Client: This site on the SmpA/OmlA domain-containing lipoprotein from Ignavibacteria mixes aromatic and aliphatic side chains with amides and charges. How does a nanobody cover the greasy parts without burying polar groups unpaired?

The target is MKKKFLFITLTLAILTSSGCYTVNTLKDQLQNWMGRTETELIHSWGAPSRDYPDGKGGKILIYNEKDYDGSTRIIQMYINKESKIYYFQVRWE

The starting nanobody is EVQLVESGGGLVQAGESLRLSCAASGSISSYILVGWYRQPPGKQREGVAAIGSLGSRSYAESVKGRFAISKANAKNTVYLQMNSLRPEDTAVYYCKVLRSGQAYWGQGTQVTVSS

The two are predicted to dock like this:
Amino acid sequence: MKKKFLFITLTLAILTSSGCYTVNTLKDQLQNWMGRTETELIHSWGAPSRDYPDGKGGKILIYNEKDYDGSTRIIQMYINKESKIYYFQVRWE
Amino acid sequence: EVQLVESGGGLVQAGESLRLSCAASGSISSYILVGWYRQPPGKQREGVAAIGSLGSRSYAESVKGRFAISKANAKNTVYLQMNSLRPEDTAVYYCKVLRSGQAYWGQGTQVTVSS
């Protein structure tokens, strides 16, 4: 009589997103920037690492920093054509 | 360039309090967040509490209502008040300053909570 172990592949996908569990407080803080202006952001955070067009008349500001484990954390702040922050993403490379 | 030094860790009984301090070697201005992270034994580092540059505070769900983060700008120091400590709070606690282009980490301070 053998138990079936069908379920482990989903857990592996979660483990490969190694940055998610270290960013909960960061994502909470980034949420507070929604609706604020690009000028406020740059005044508070300084210049981004780079920027580029978002394809809709706005831009994406990139803030990338090395994390404690050697990976690079990438914070993307999406600015609409009215210079307001409307979205963010955090990822690792 | 910025050095962070944590202090205030130690061995305590469950239900007791500790106050961690993080002294910075330079001004903590122009930042994305300042905060506290912890690494429990055998686990990955996790966020505990943060203050963003807008002044709001964020906490991990497991510590809400028990921990309080604060910052004394004149002293370049960040504090973590830890109340109602539990054995699950046992970890190395790290201070972090995140700036554009650079994250700064302390060397960590051990907190051990015995039952």

Consultant: Through the placement of its side chains. All structures and binding outcomes here are computational estimates, not measurements. Numbering is sequential along each chain, with no antibody scheme. Substitutions are always in the binder, and each variant is compared with the parent sequence, the best so far.

Client: What does S56F do? This CDR2 serine hydrogen-bonds to target Q29 and N32.

Consultant: Predicted affinity decreases. The nanobody adopts another pose, with F56 against target L26, Q29, L30, W45, E65 and I75. In this background, the ring may favor a greasier spot at the expense of the original fit.

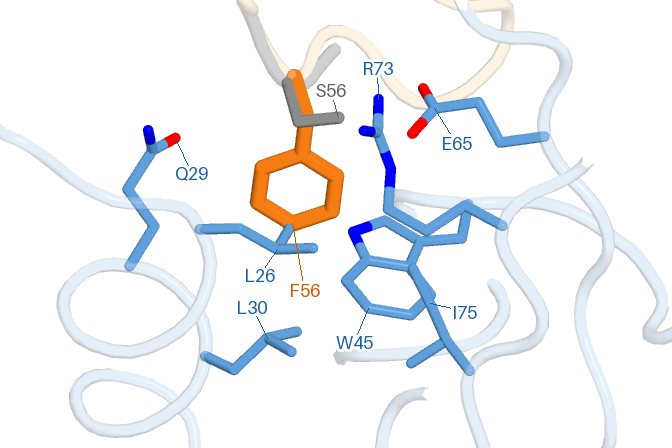
S56F near target L26, W45 and I75, with the old binder overlaid on the new pose, the old side chain gray, the new one orange and target residues blue. Only one of the repeated predictions is pictured each time, with dashes for its possible hydrogen bonds; the description keeps to bonds found in a majority of the models.

Client: And S30D+L33F+L98I? In CDR1, S30 grazes target H43 through G46 and L33 grazes target L26. In CDR3, L98 rests against target E65.

Consultant: That is a large predicted loss, with no reliable pose. Added charge, bulk or branching could each be responsible.

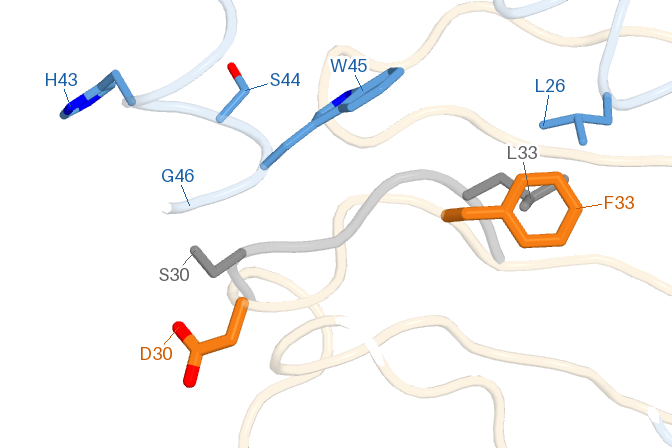
S30D+L33F overlaid on the parent pose, near target L26 and H43 through G46.

Client: What about I32K, where the CDR1 isoleucine lies against target W45 and Y63?

Consultant: It scores far below the parent sequence, and its placement is uncertain. Lysine probably brings a charge to an aromatic patch where shedding water is costly.

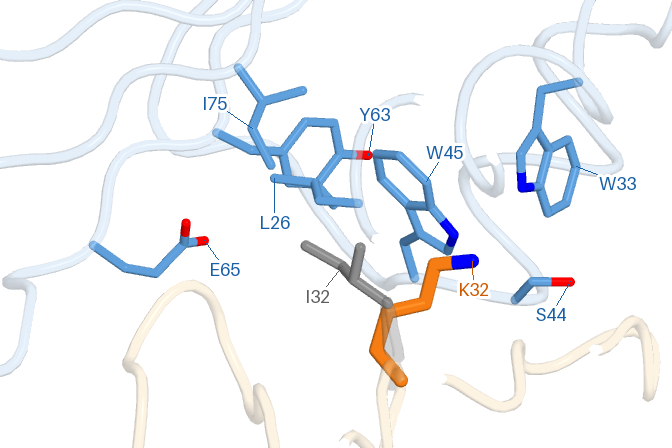
I32K overlaid on the parent pose, near target W45 and Y63.

Client: How does S30D+G52P+L98V fare? S30 skims target H43 through G46, the G52 backbone hydrogen-bonds to target Q29, and L98 meets target E65.

Consultant: It underperforms badly in silico, without a dependable pose. Proline restricts the backbone and lacks an amide hydrogen, which could disturb CDR2. But S30D and a beta-branched residue at 98 recur from the earlier loss, so the cause stays open.

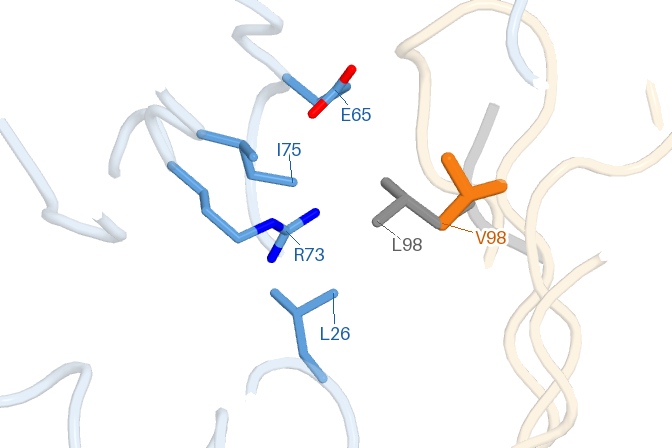
L98V overlaid on the parent pose, near target L26, E65, R73 and I75.

Client: Next is S30N+L98M+S100P. S30 and L98 sit as before, while S100 hydrogen-bonds to the target's A47 backbone and touches its Y63.

Consultant: Predicted affinity increases, and this becomes the parent sequence. M98 reaches target L26, R73 and I75 as well as E65, P100 lies against target W45 and Y63, and N30 makes only light contact. Binder A103 and W105 gain hydrogen bonds to target K66 and D67, respectively. Flexible methionine and rigid proline plausibly cover the nonpolar surface better, though the credit cannot be divided.

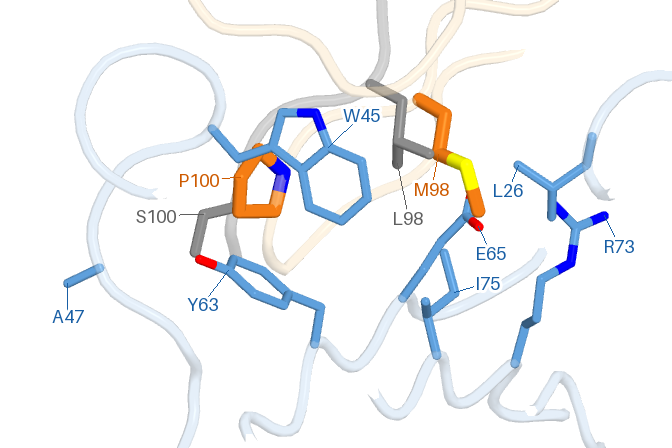
L98M+S100P with target L26, W45, Y63, E65, R73 and I75.

Client: What of S56F+R57T+A103S? S56 bonds to target Q29 and N32, and R57 brushes that glutamine. A103 touches target E65 and pairs backbones with target K66.

Consultant: This outperforms the parent sequence in silico and replaces it. S103 hydrogen-bonds to target E65, a sensible pairing of hydroxyl and carboxylate, while T57 remains peripheral. F56 keeps the backbone bond to target Q29 and leans on target N32. Since S56F alone gave a predicted loss earlier, its effect may depend on context, or its companions may outweigh it.

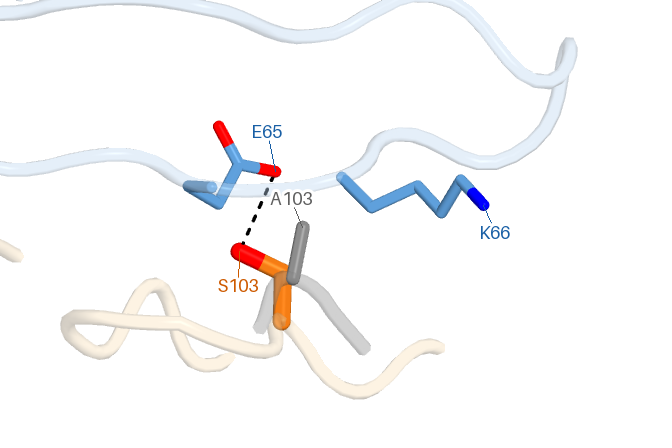
A103S with target E65 and K66.

Client: Then G52N+F56L+S103L? The backbones of G52 and F56 bond to target Q29, F56 touches target N32, and S103 bonds to target E65.

Consultant: The predicted loss is large. N52 bonds to target Q29 and L56 keeps similar contacts, but L103 gives up target E65 for contact with target D67. Binder S53 also loses its bond to target W45. Leucine is probably a poor neighbor for those acids, though crowding at 52 could contribute.

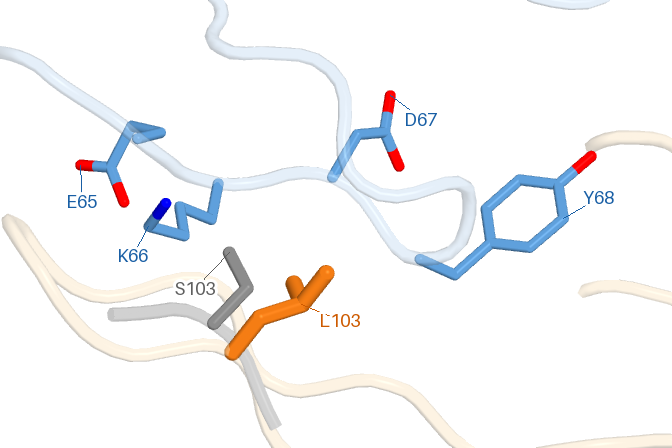
S103L with target E65, K66, D67 and Y68.

Client: What happens with L54S? The CDR2 leucine nestles against target N32, W33 and R36.

Consultant: Predicted affinity decreases sharply. S54 hydrogen-bonds to target N32 but no longer covers target W33 or R36, and binder N30 and S58 lose bonds to the target's backbone. A hydroxyl apparently cannot replace that nonpolar packing.

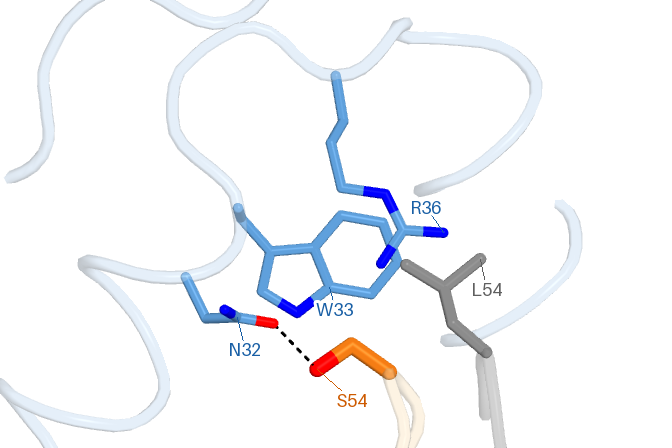
L54S with target N32, W33 and R36.

Client: And L54I+T57S+P100E? L54 occupies that same patch, T57 grazes target Q29, and P100 sits against target W45 and Y63.

Consultant: It scores far below the parent sequence and yields no trustworthy pose. Glutamate on the aromatic patch is one suspect, and the altered branching at 54 is another.

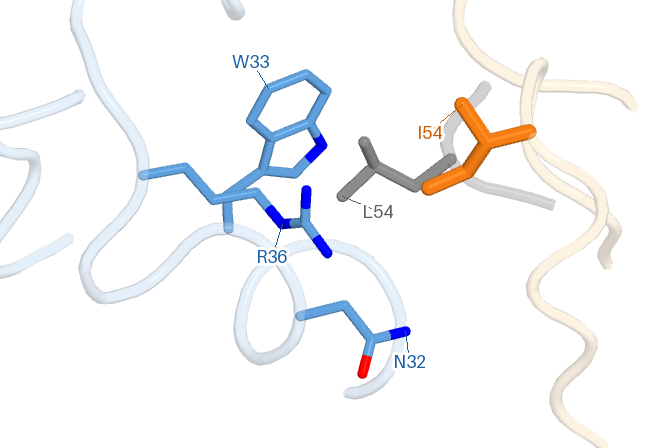
L54I overlaid on the parent pose, near target N32, W33 and R36.

Client: How about F56L+S58T+R99K? F56 contacts target Q29 and N32, and R99 brushes target E65. S58 touches target D28 and hydrogen-bonds to the target's Q29 and T25 backbone.

Consultant: This underperforms in silico. L56 and K99 sit much like their predecessors, while T58 touches target D28 but loses the hydrogen bonds. Its extra methyl may misorient the hydroxyl, although that substitution is not isolated.

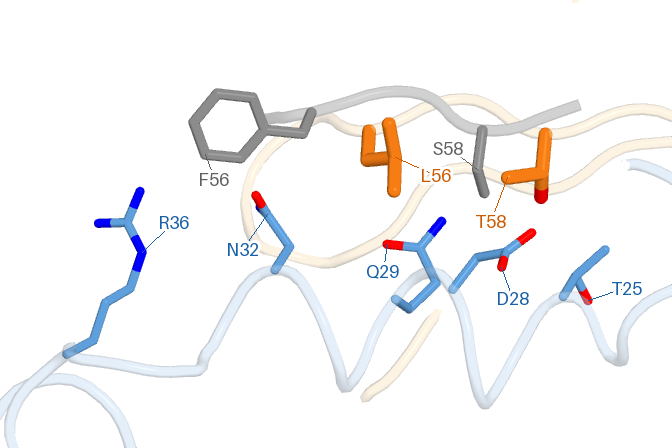
F56L+S58T with target T25, D28, Q29 and N32.

Client: What does I51V+G101A+S103T give? I51 skims target Q29, G101 pairs backbones with target N64, and S103 bonds to target E65.

Consultant: A predicted loss. V51 stays peripheral and T103 still bonds to target E65, but A101 loses the backbone pairing, and binder S53 loses its bond to target W45. Glycine may permit a loop shape that alanine strains.

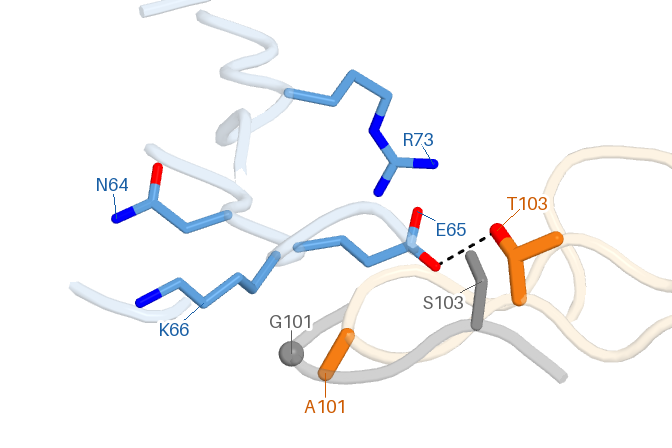
G101A+S103T with target N64, E65 and K66.

Client: Consider S53M+F56I+K96R. S53 hydrogen-bonds to target S44 and W45, and F56 contacts target Q29 and N32. K96 forms salt bridges with target E65 and D67, close to target R73.

Consultant: Predicted affinity decreases steeply, and the pose is unresolved. Methionine removes a hydroxyl, and arginine puts a bulkier cation near the target's own. Either could hurt, as could isoleucine's branching.

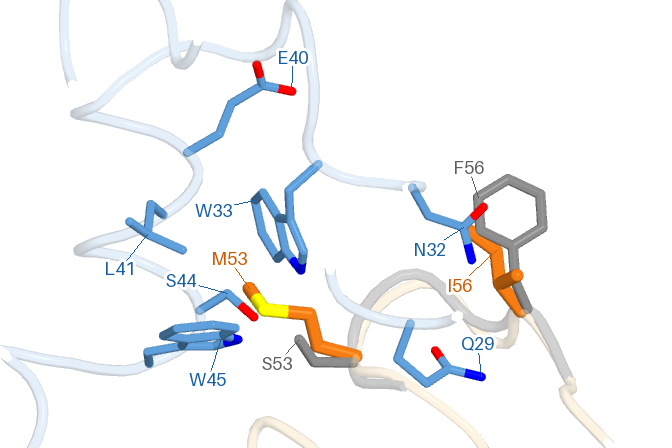
S53M+F56I overlaid on the parent pose, near target Q29, N32, S44 and W45.

Client: And I32V+L54I+Y59S? I32 lies against target W45 and I75, L54 against target N32, W33 and R36, and Y59 just reaches target T25.

Consultant: It underperforms heavily in silico. The nanobody repositions, with V32 at target K66, I54 at target W45, Y63 and E65, and the S59 backbone bonded to target Y68. Even conservative changes to the nonpolar contacts may unseat the original arrangement.

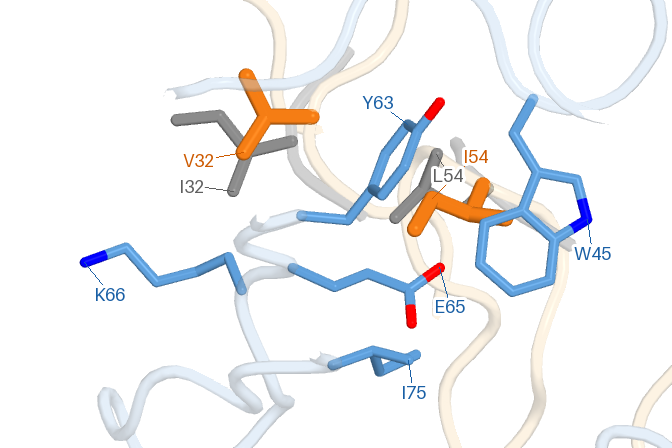
I32V+L54I near target W45, Y63, E65 and K66, with the old binder overlaid on the new pose.

Client: What about S58N? The serine touches target D28 and bonds to the target's Q29 and T25 backbone.

Consultant: It brings a predicted gain and becomes the parent sequence. N58 rests against target T25 and hydrogen-bonds to both target D28 and Q29, while binder Y31 gains a backbone pairing with target S44. The longer amide, both donor and acceptor, likely suits this polar helix face.

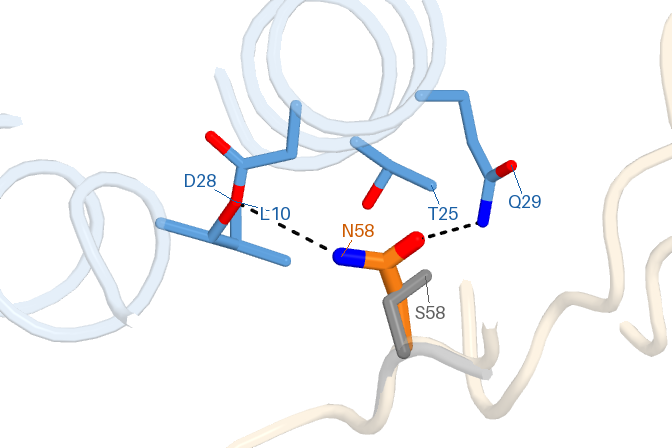
S58N near target T25, D28 and Q29, with the old binder overlaid on the new pose.

Client: How does S29G+N30T+L33H compare? S29 grazes target S44. N30 bonds to that residue's backbone and touches target W45 and G46, while L33 meets target L26 and Q29.

Consultant: It scores well below the parent sequence, with no credible pose. Glycine may loosen CDR1, threonine may miss asparagine's bond, and histidine is more polar against target L26. These effects cannot be separated.

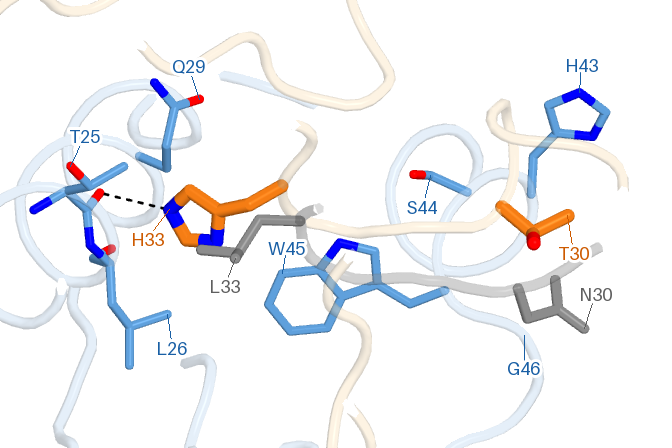
N30T+L33H with target L26, Q29, S44, W45 and G46.

Client: And P100R, where proline lies against target W45 and Y63?

Consultant: Predicted affinity decreases greatly, and no pose is reliable. Arginine can stack on aromatic rings, but this spot probably needs something compact and uncharged. That would fit serine, proline and the glutamate variant too.

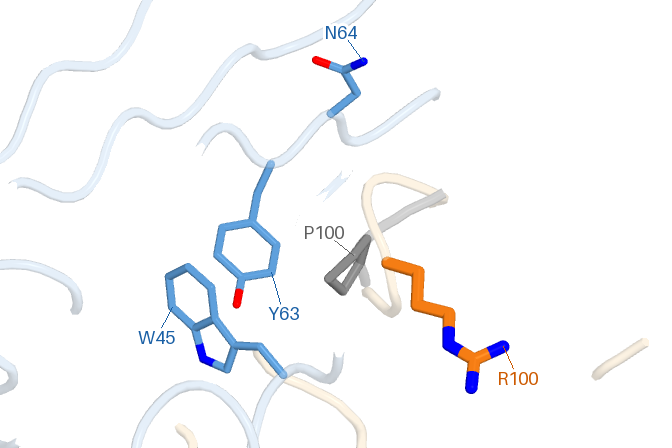
P100R overlaid on the parent pose, near target W45, Y63 and N64.

Client: What about Y31F+V34L+Q102R? Y31 pairs backbones with target S44, and V34 makes no consistent contact. Q102 bonds to the target's K66 backbone and touches its Y68.

Consultant: Predicted affinity is essentially unchanged, so the parent sequence stays. F31 keeps the pairing, which needs no side-chain hydroxyl, L34 remains off the interface, and R102 lies against target K66. Binder N30 gains a bond to the target's H43 backbone, while binder K96 loses its salt bridge to target E65, so small effects may cancel.

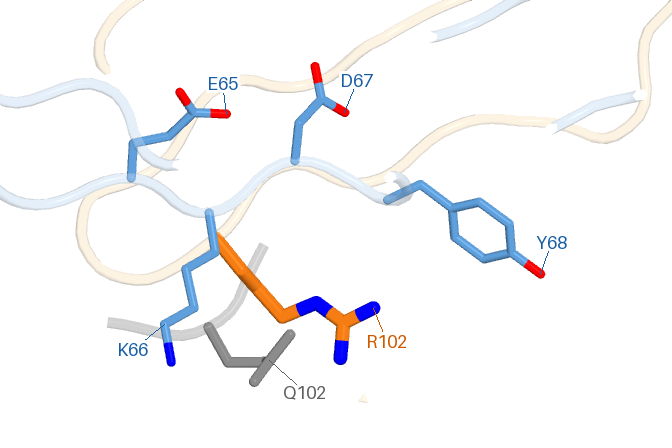
Q102R with target E65, K66, D67 and Y68.

Client: Which design comes out best overall?

Consultant: The one carrying S30N+S56F+R57T+S58N+L98M+S100P+A103S. It shows a large predicted gain over the start, with a confidently modelled interface.

Its sequence is EVQLVESGGGLVQAGESLRLSCAASGSISNYILVGWYRQPPGKQREGVAAIGSLGFTNYAESVKGRFAISKANAKNTVYLQMNSLRPEDTAVYYCKVMRPGQSYWGQGTQVTVSS

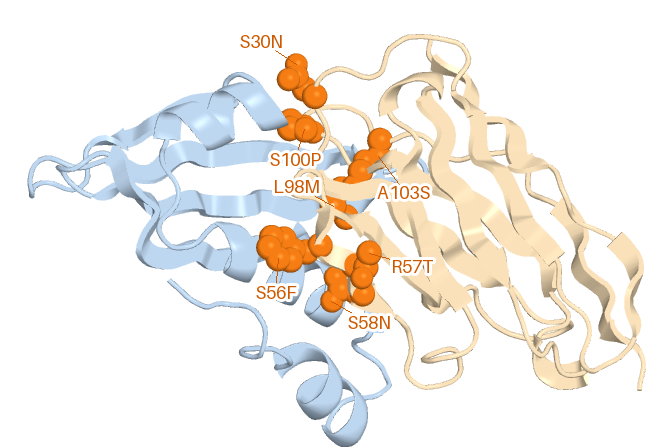
The whole final complex, with the target pale blue, the binder pale orange and side chains that differ from the start as orange spheres.

Client: So what does this target want from a binder?

Consultant: The predictions favor nonpolar side chains of the right shape: binder L54 against target W33 and R36, I32 and P100 on the target's W45 and Y63 patch, and M98 reaching target L26. Around these they favor matched polar groups: binder N58 for target D28 and Q29, N30 and S53 for target S44, and K96 and S103 for the acidic stretch around target E65. Glycines at binder 52 and 101 supply backbone hydrogen bonds.

Single substitutions give the firmest evidence, supporting asparagine at 58 and arguing against serine at 54, lysine at 32 and arginine at 100. The other preferences rest on contacts and combined changes, and phenylalanine at 56 has a mixed showing. Above all, the predictions favor keeping charge off the aromatic patch and not trading nonpolar packing at 54 for a hydrogen bond.